Scientist: Which surface of the target does this binder cover?

Colleague: A patch of helices and neighbouring loops on the shufflon-specific DNA recombinase from Enterobacterales. Every structure and outcome here is computed, and none rests on binding measurements.

Scientist: The target sequence is: MPSPRIRKMSLSRALDKYLKTVSVHKKGHQQEFYRSNVIKRYPIALRNMDEITTVDIATYRDVRLAEINPRTGKPITGNTVRLELALLSSLFNIARVEWGTCRTNPVELVRKPKVSSGRDRRLTSQKKSPFYIPRKKSDVVCHFPSCP

The starting design, a 65-residue minibinder, is: GMSAYEREERAIAADLLEHFREVTGDEKTYRELSRELEAGTAKPDYIIDGLLEAMDEFELRQAAQ

Predicted structure:
């Protein structure tokens, strides 16, 4: 039962609109552009943004925190994931208030990774994330970055 | 041949690498990653991830001062 009416928009398209209309006026625009490209690698980006739940956001967070960059052998930091969530939160707020493409901001209630200014308290030495699969472009099965 | 997607990701990585140098002044990391990008020894996606993380860590340290 959707009430009010909601315009359908994938998270990927929402990121593009945000970059062109909101982020372009910010000092952090370049970082947000690259950070958006990272987010677009994940299945959540193909989802209609009104259908993305708090659980979906928490899952994304956990997948990212479990990733190890094969080039460096180091896990993704909590600060990096926190910034990805901050971008998503800003996007969902604008989409809800100004675009009518979602009813809620699902990021608001998600626990954010701890940011350490001195000592790292996160678990390190994680195995490679099962969600990060090198993708083929424009596959007929059509899963952005998750298609094998 | 390199796919169109890979060419775009390579271009994005190169652009981000220049931005990284401007923001951080880290010439050593710039030269190392530039070499890896040119040699094709690392996937551009992983280079992008590493650069964003390094910039995020740099800004976090600046804010803590």

Would Ile12Tyr hurt how this binder sticks to the target?

Colleague: Yes, it's predicted to hurt badly. Ile12, in the binder's first helix, rests against the target's Tyr34, and with tyrosine no reliable pose emerges. The larger ring may not fit that space.

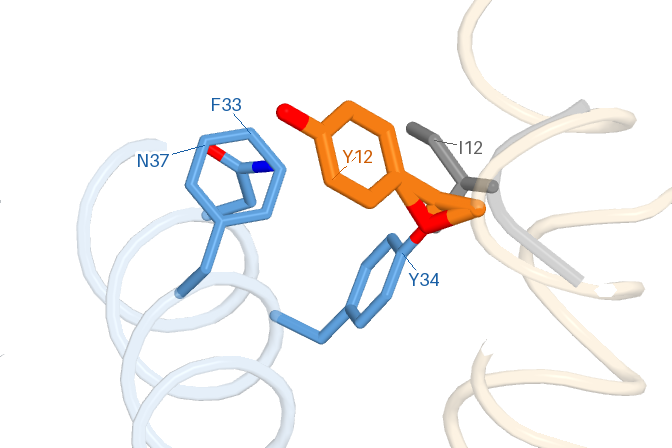
Ile12Tyr near target Phe33, Tyr34 and Asn37, with the old side chain gray, the new one orange and target residues blue. In every panel, a dashed line is a polar contact in that particular model; the text counts only contacts that most of the models share.

Scientist: Does Asp56Lys weaken or strengthen binding?

Colleague: It weakens predicted binding sharply. Asp56, in the third helix, forms a salt bridge with target Arg35, hydrogen-bonds to Thr80, makes a backbone hydrogen bond with Asn79 and touches Leu83. The lysine variant has no dependable placement, plausibly because it brings a positive charge up to Arg35.

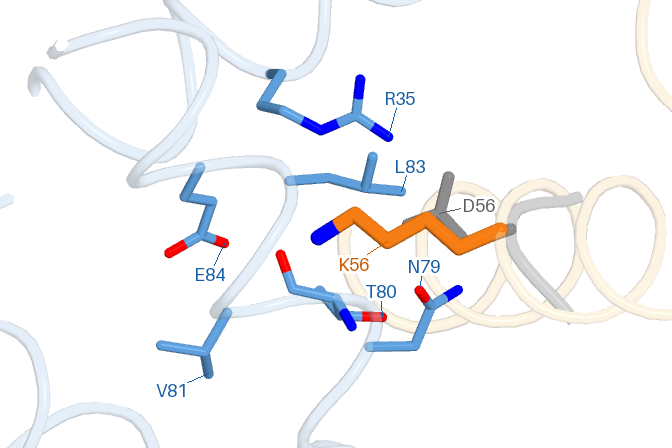
Asp56Lys overlaid on the earlier pose, near target Arg35, Asn79, Thr80 and Leu83.

Scientist: Does Lys43Pro undermine what the current lead does well?

Colleague: Yes, the prediction is worse. Lys43, in the loop before the third helix, only grazes target Arg135, yet proline leaves the pose uncertain. So faint a contact hardly explains that; proline's rigid backbone may not suit the loop.

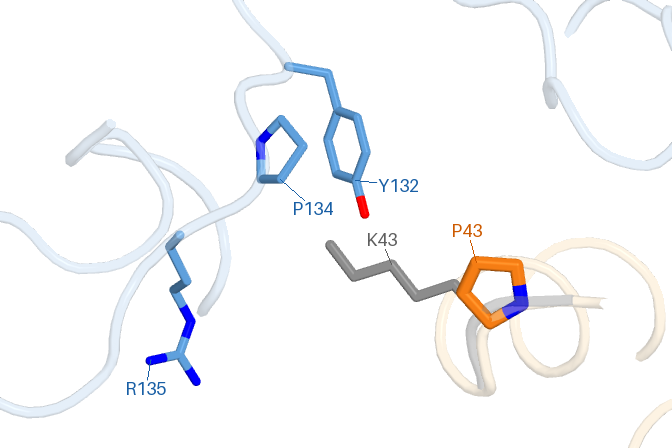
Lys43Pro overlaid on the earlier pose, near target Tyr132, Pro134 and Arg135.

Scientist: Would Ala42Ser, next door, hurt?

Colleague: No, it should help a great deal. Alanine lies against target Arg71, whereas serine scarcely reaches it. The binder shifts, and its Glu57 gains packing against target Thr77. The benefit may come from that repositioning, since serine's own contact doesn't explain it. This variant becomes the current lead.

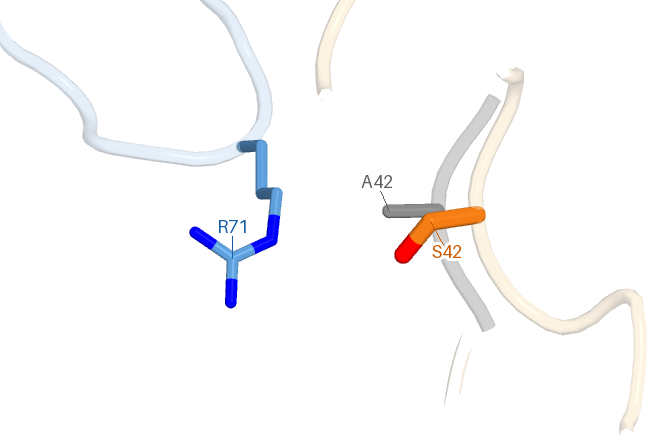
Ala42Ser beside target Arg71.

Scientist: Does Glu38His weaken or strengthen binding?

Colleague: It's predicted to weaken it. Neither residue at this second-helix position keeps in touch with the target. The pose moves, but the contacts offer no explanation.

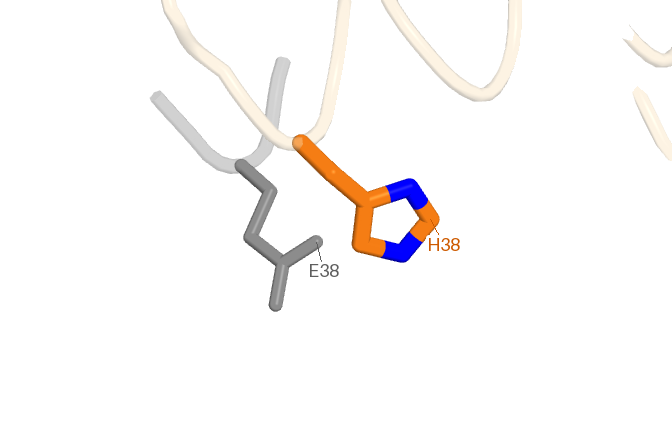
Glu38His, with no target residue close enough to draw.

Scientist: Does Ile12Glu undermine the current lead?

Colleague: Yes, severely, by the prediction. Isoleucine's packing against target Tyr34 gives way to an uncertain pose. Taken with the tyrosine variant, this suggests the site needs a nonpolar side chain of moderate size.

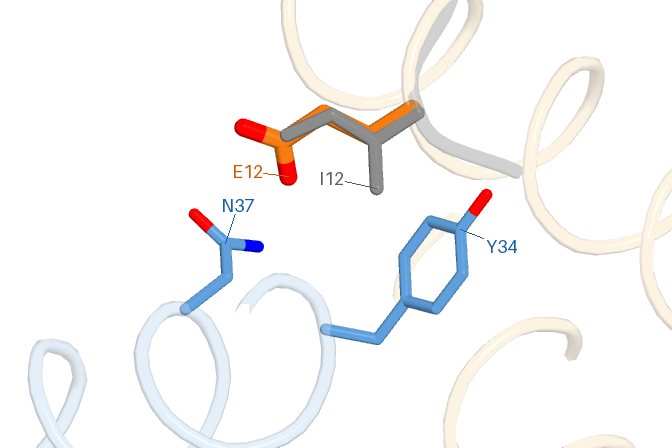
Ile12Glu overlaid on the earlier pose, near target Tyr34 and Asn37.

Scientist: Would Ile48Asp hurt?

Colleague: Yes, a large loss is expected. Ile48, in the third helix, only brushes target Val38 and Arg41, but with aspartate the binder finds no convincing position. Isoleucine may support the binder's own fold, and a charge is costly in sheltered surroundings.

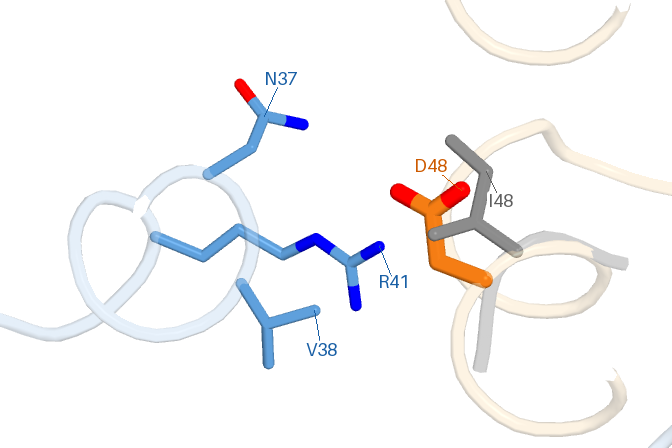
Ile48Asp overlaid on the earlier pose, near target Asn37, Val38 and Arg41.

Scientist: Does Gly50Thr weaken or strengthen binding?

Colleague: It strengthens predicted binding greatly. Glycine, in the third helix, hardly meets target Asn69. Threonine hydrogen-bonds to it and nestles against Arg71 and Thr72 as the pose adjusts. It seems to fill a gap beside this target loop, offering both a hydroxyl for bonding and a methyl for packing. The current lead now carries Ser42 and Thr50.

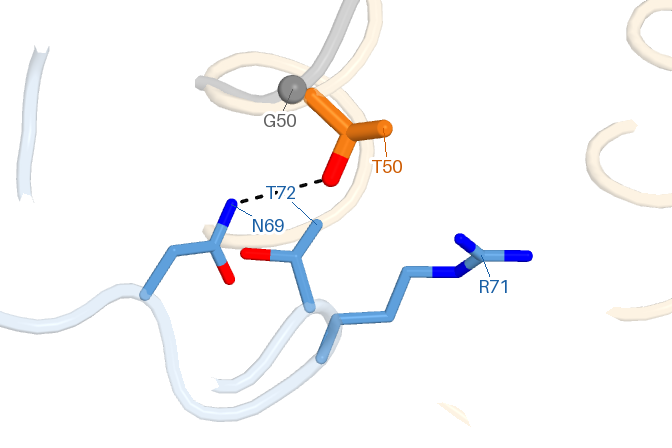
Gly50Thr with target Asn69, Arg71 and Thr72.

Scientist: Does Ala39Glu undermine that?

Colleague: No, it's predicted to keep pace. Neither side chain at this second-helix position makes lasting contact with the target, which probably leaves room for a charge. The current lead keeps alanine.

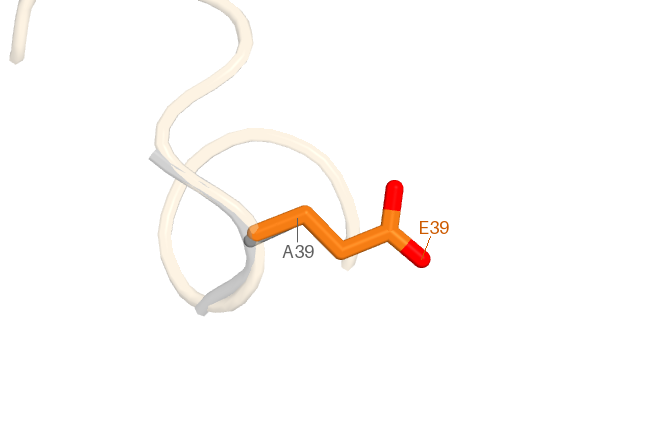
Ala39Glu with the old binder overlaid on the new pose and no target residue close enough to draw.

Scientist: Would Glu59Leu hurt?

Colleague: Yes, it's expected to hurt a lot. Glu59, late in the third helix, hydrogen-bonds to target Gln31, which leucine can only skim. Binder Asp56 also loses its hydrogen bonds with target Asn79 and Thr80, and binder Glu57 its packing against target Thr77. The damage may lie in this wider loosening.

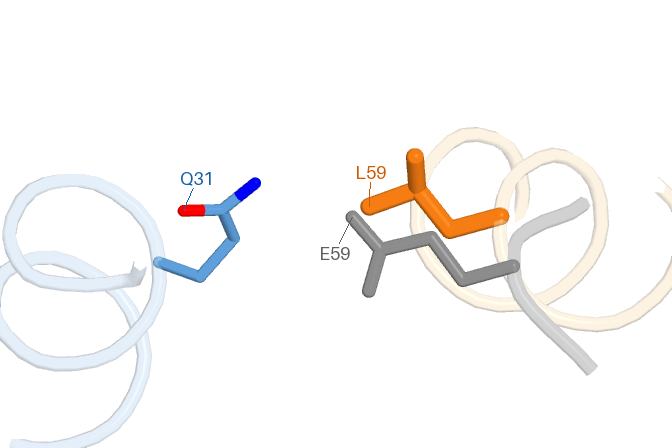
Glu59Leu beside target Gln31.

Scientist: Does Leu16Glu weaken or strengthen binding?

Colleague: It weakens it markedly in the prediction. Leu16 sits a helical turn from Ile12 and also leans on target Tyr34. With glutamate, no trustworthy pose remains. A carboxylate is presumably a poor cover for that aromatic ring.

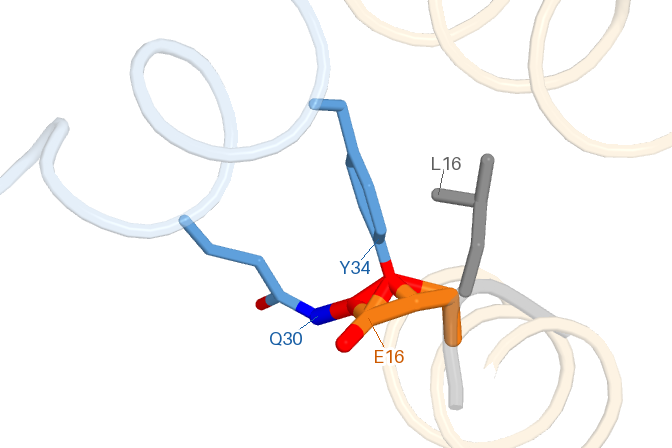
Leu16Glu near target Gln30 and Tyr34.

Scientist: Does Asp56Leu undermine the current lead?

Colleague: No, predicted binding stays about level. Leucine gives up the salt bridge to target Arg35 and the hydrogen bonds, and instead packs against Asn79, Thr80 and Leu83. In the shifted pose, binder Tyr46 gains a backbone hydrogen bond with target Asn69, and binder Glu53 bonds to target Thr80. Meanwhile binder Leu52 and Met55 lose their packing against target Arg35 and Gln31 respectively, and binder Glu57 loses its hydrogen bond to target Thr77. The gains seem to offset the losses, and Asp56 stays.

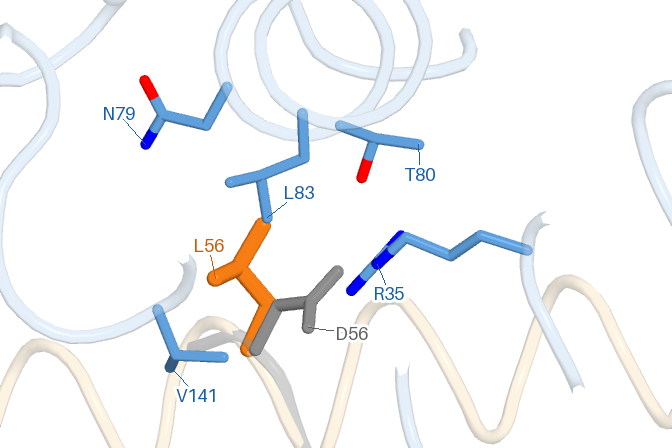
Asp56Leu near target Arg35, Asn79, Thr80 and Leu83, with the old binder overlaid on the new pose.

Scientist: Would Glu59Tyr hurt?

Colleague: Yes, it's predicted to. Tyrosine keeps the hydrogen bond to target Gln31 and adds packing there, but the binder moves and its Glu57 stops packing against target Thr77. That contact also goes with Leu59, so disturbing it may matter more than what Gln31 offers.

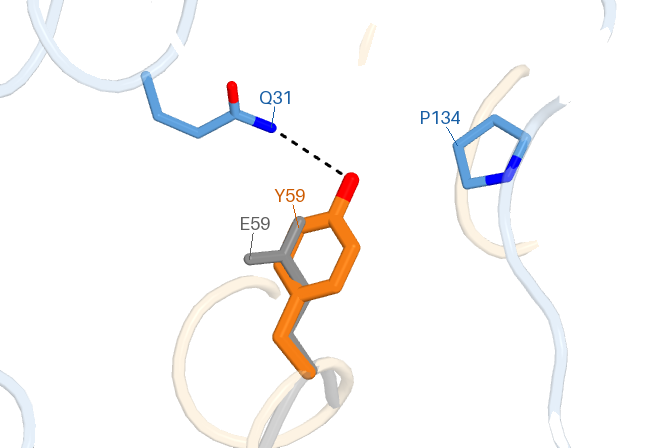
Glu59Tyr near target Gln31 and Pro134, with the old binder overlaid on the new pose.

Scientist: Does Asp56Ser weaken or strengthen binding?

Colleague: It weakens computed binding substantially. Of aspartate's contacts, serine keeps only the hydrogen bond to target Thr80. The pose shifts, and binder Tyr46 and Glu53 gain the same bonds as with Leu56, while binder Leu52 loses its packing on target Arg35 and binder Glu57 both its bond and its packing with target Thr77. Serine apparently supplies neither aspartate's charge pairing nor leucine's compensating bulk.

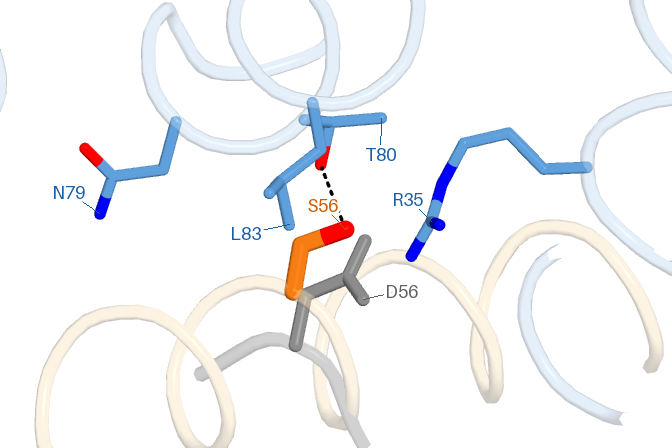
Asp56Ser with target Arg35, Asn79, Thr80 and Leu83.

Scientist: Does Glu9Gln undermine the current lead?

Colleague: No, it's predicted to build on it. In the current lead, this first-helix glutamate hydrogen-bonds to target Asn37 and forms a salt bridge with Arg41. Glutamine keeps only the hydrogen bond, but the pose shifts and binder Ile12 gains packing against target Phe33. That may outweigh the lost bridge, since binder Asp49 also pairs with Arg41. Gln9 joins the current lead.

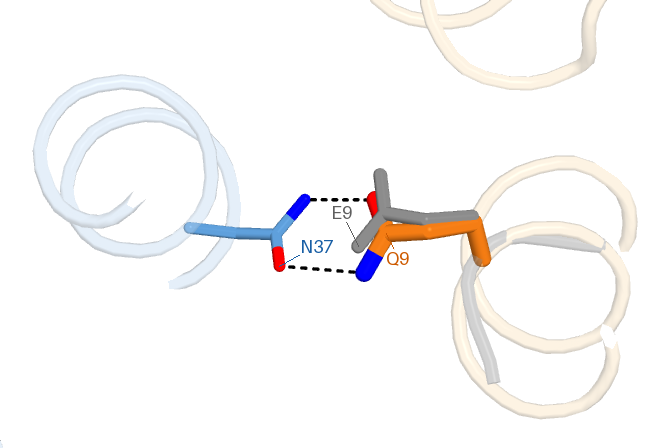
Glu9Gln beside target Asn37, with the old binder overlaid on the new pose.

Scientist: Would Glu59Thr hurt?

Colleague: No, the prediction shows no real effect. In this lead, Glu59 only grazes target Gln31, and threonine makes no persistent contact, so there is probably little to lose. Leucine and tyrosine were tried while the hydrogen bond was present, which makes the comparison imperfect. Glu59 stays.

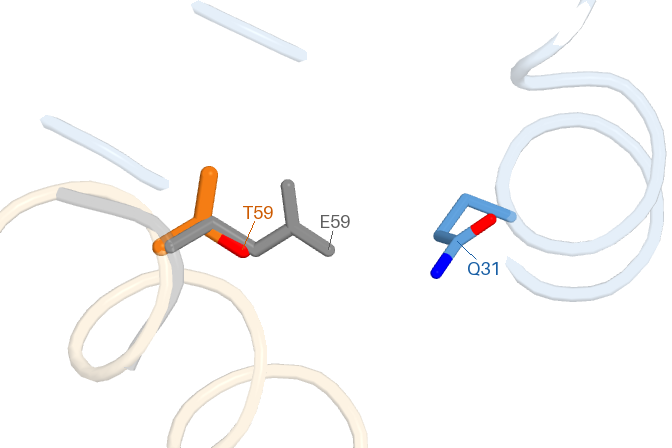
Glu59Thr near target Gln31.

Scientist: Which design comes out best overall?

Colleague: The one with Glu9Gln, Ala42Ser and Gly50Thr. It's predicted to bind far better than the start, with a confidently modelled interface.

Its sequence is: GMSAYEREQRAIAADLLEHFREVTGDEKTYRELSRELEAGTSKPDYIIDTLLEAMDEFELRQAAQ

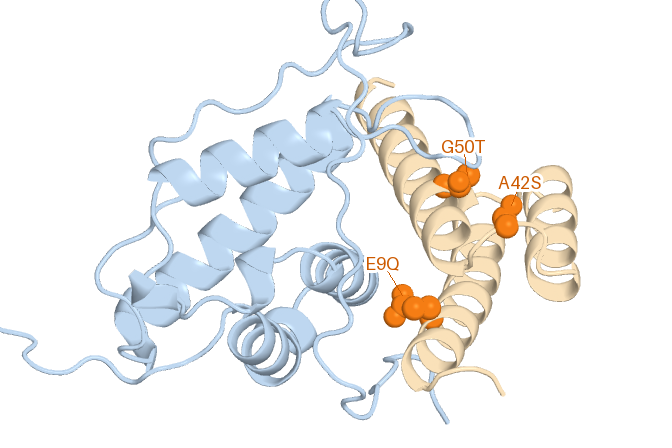
The final complex, with the target pale blue, the binder pale orange and the side chains that differ from the start as orange spheres.

Scientist: So what does this target want from a binder?

Colleague: The predictions favor medium-sized nonpolar side chains at binder positions 12 and 16, covering target Tyr34, and a neutral amide at 9 facing target Asn37. They favor serine over alanine at 42, and threonine at 50 to bond and pack with the target loop around Asn69. Position 56 does well either with aspartate pairing with target Arg35 or with leucine packing against target Leu83.

The modelled interface also rests on contacts that no replacement tests directly: binder Asp45 and Asp49 with target Arg41, binder Glu32 and Glu36 with target Arg71, and binder Glu53 and Glu57 with target Thr77.

The predictions argue against acidic side chains at binder positions 12, 16 and 48, tyrosine at 12, histidine at 38, proline at 43, lysine or serine at 56, and leucine or tyrosine at 59.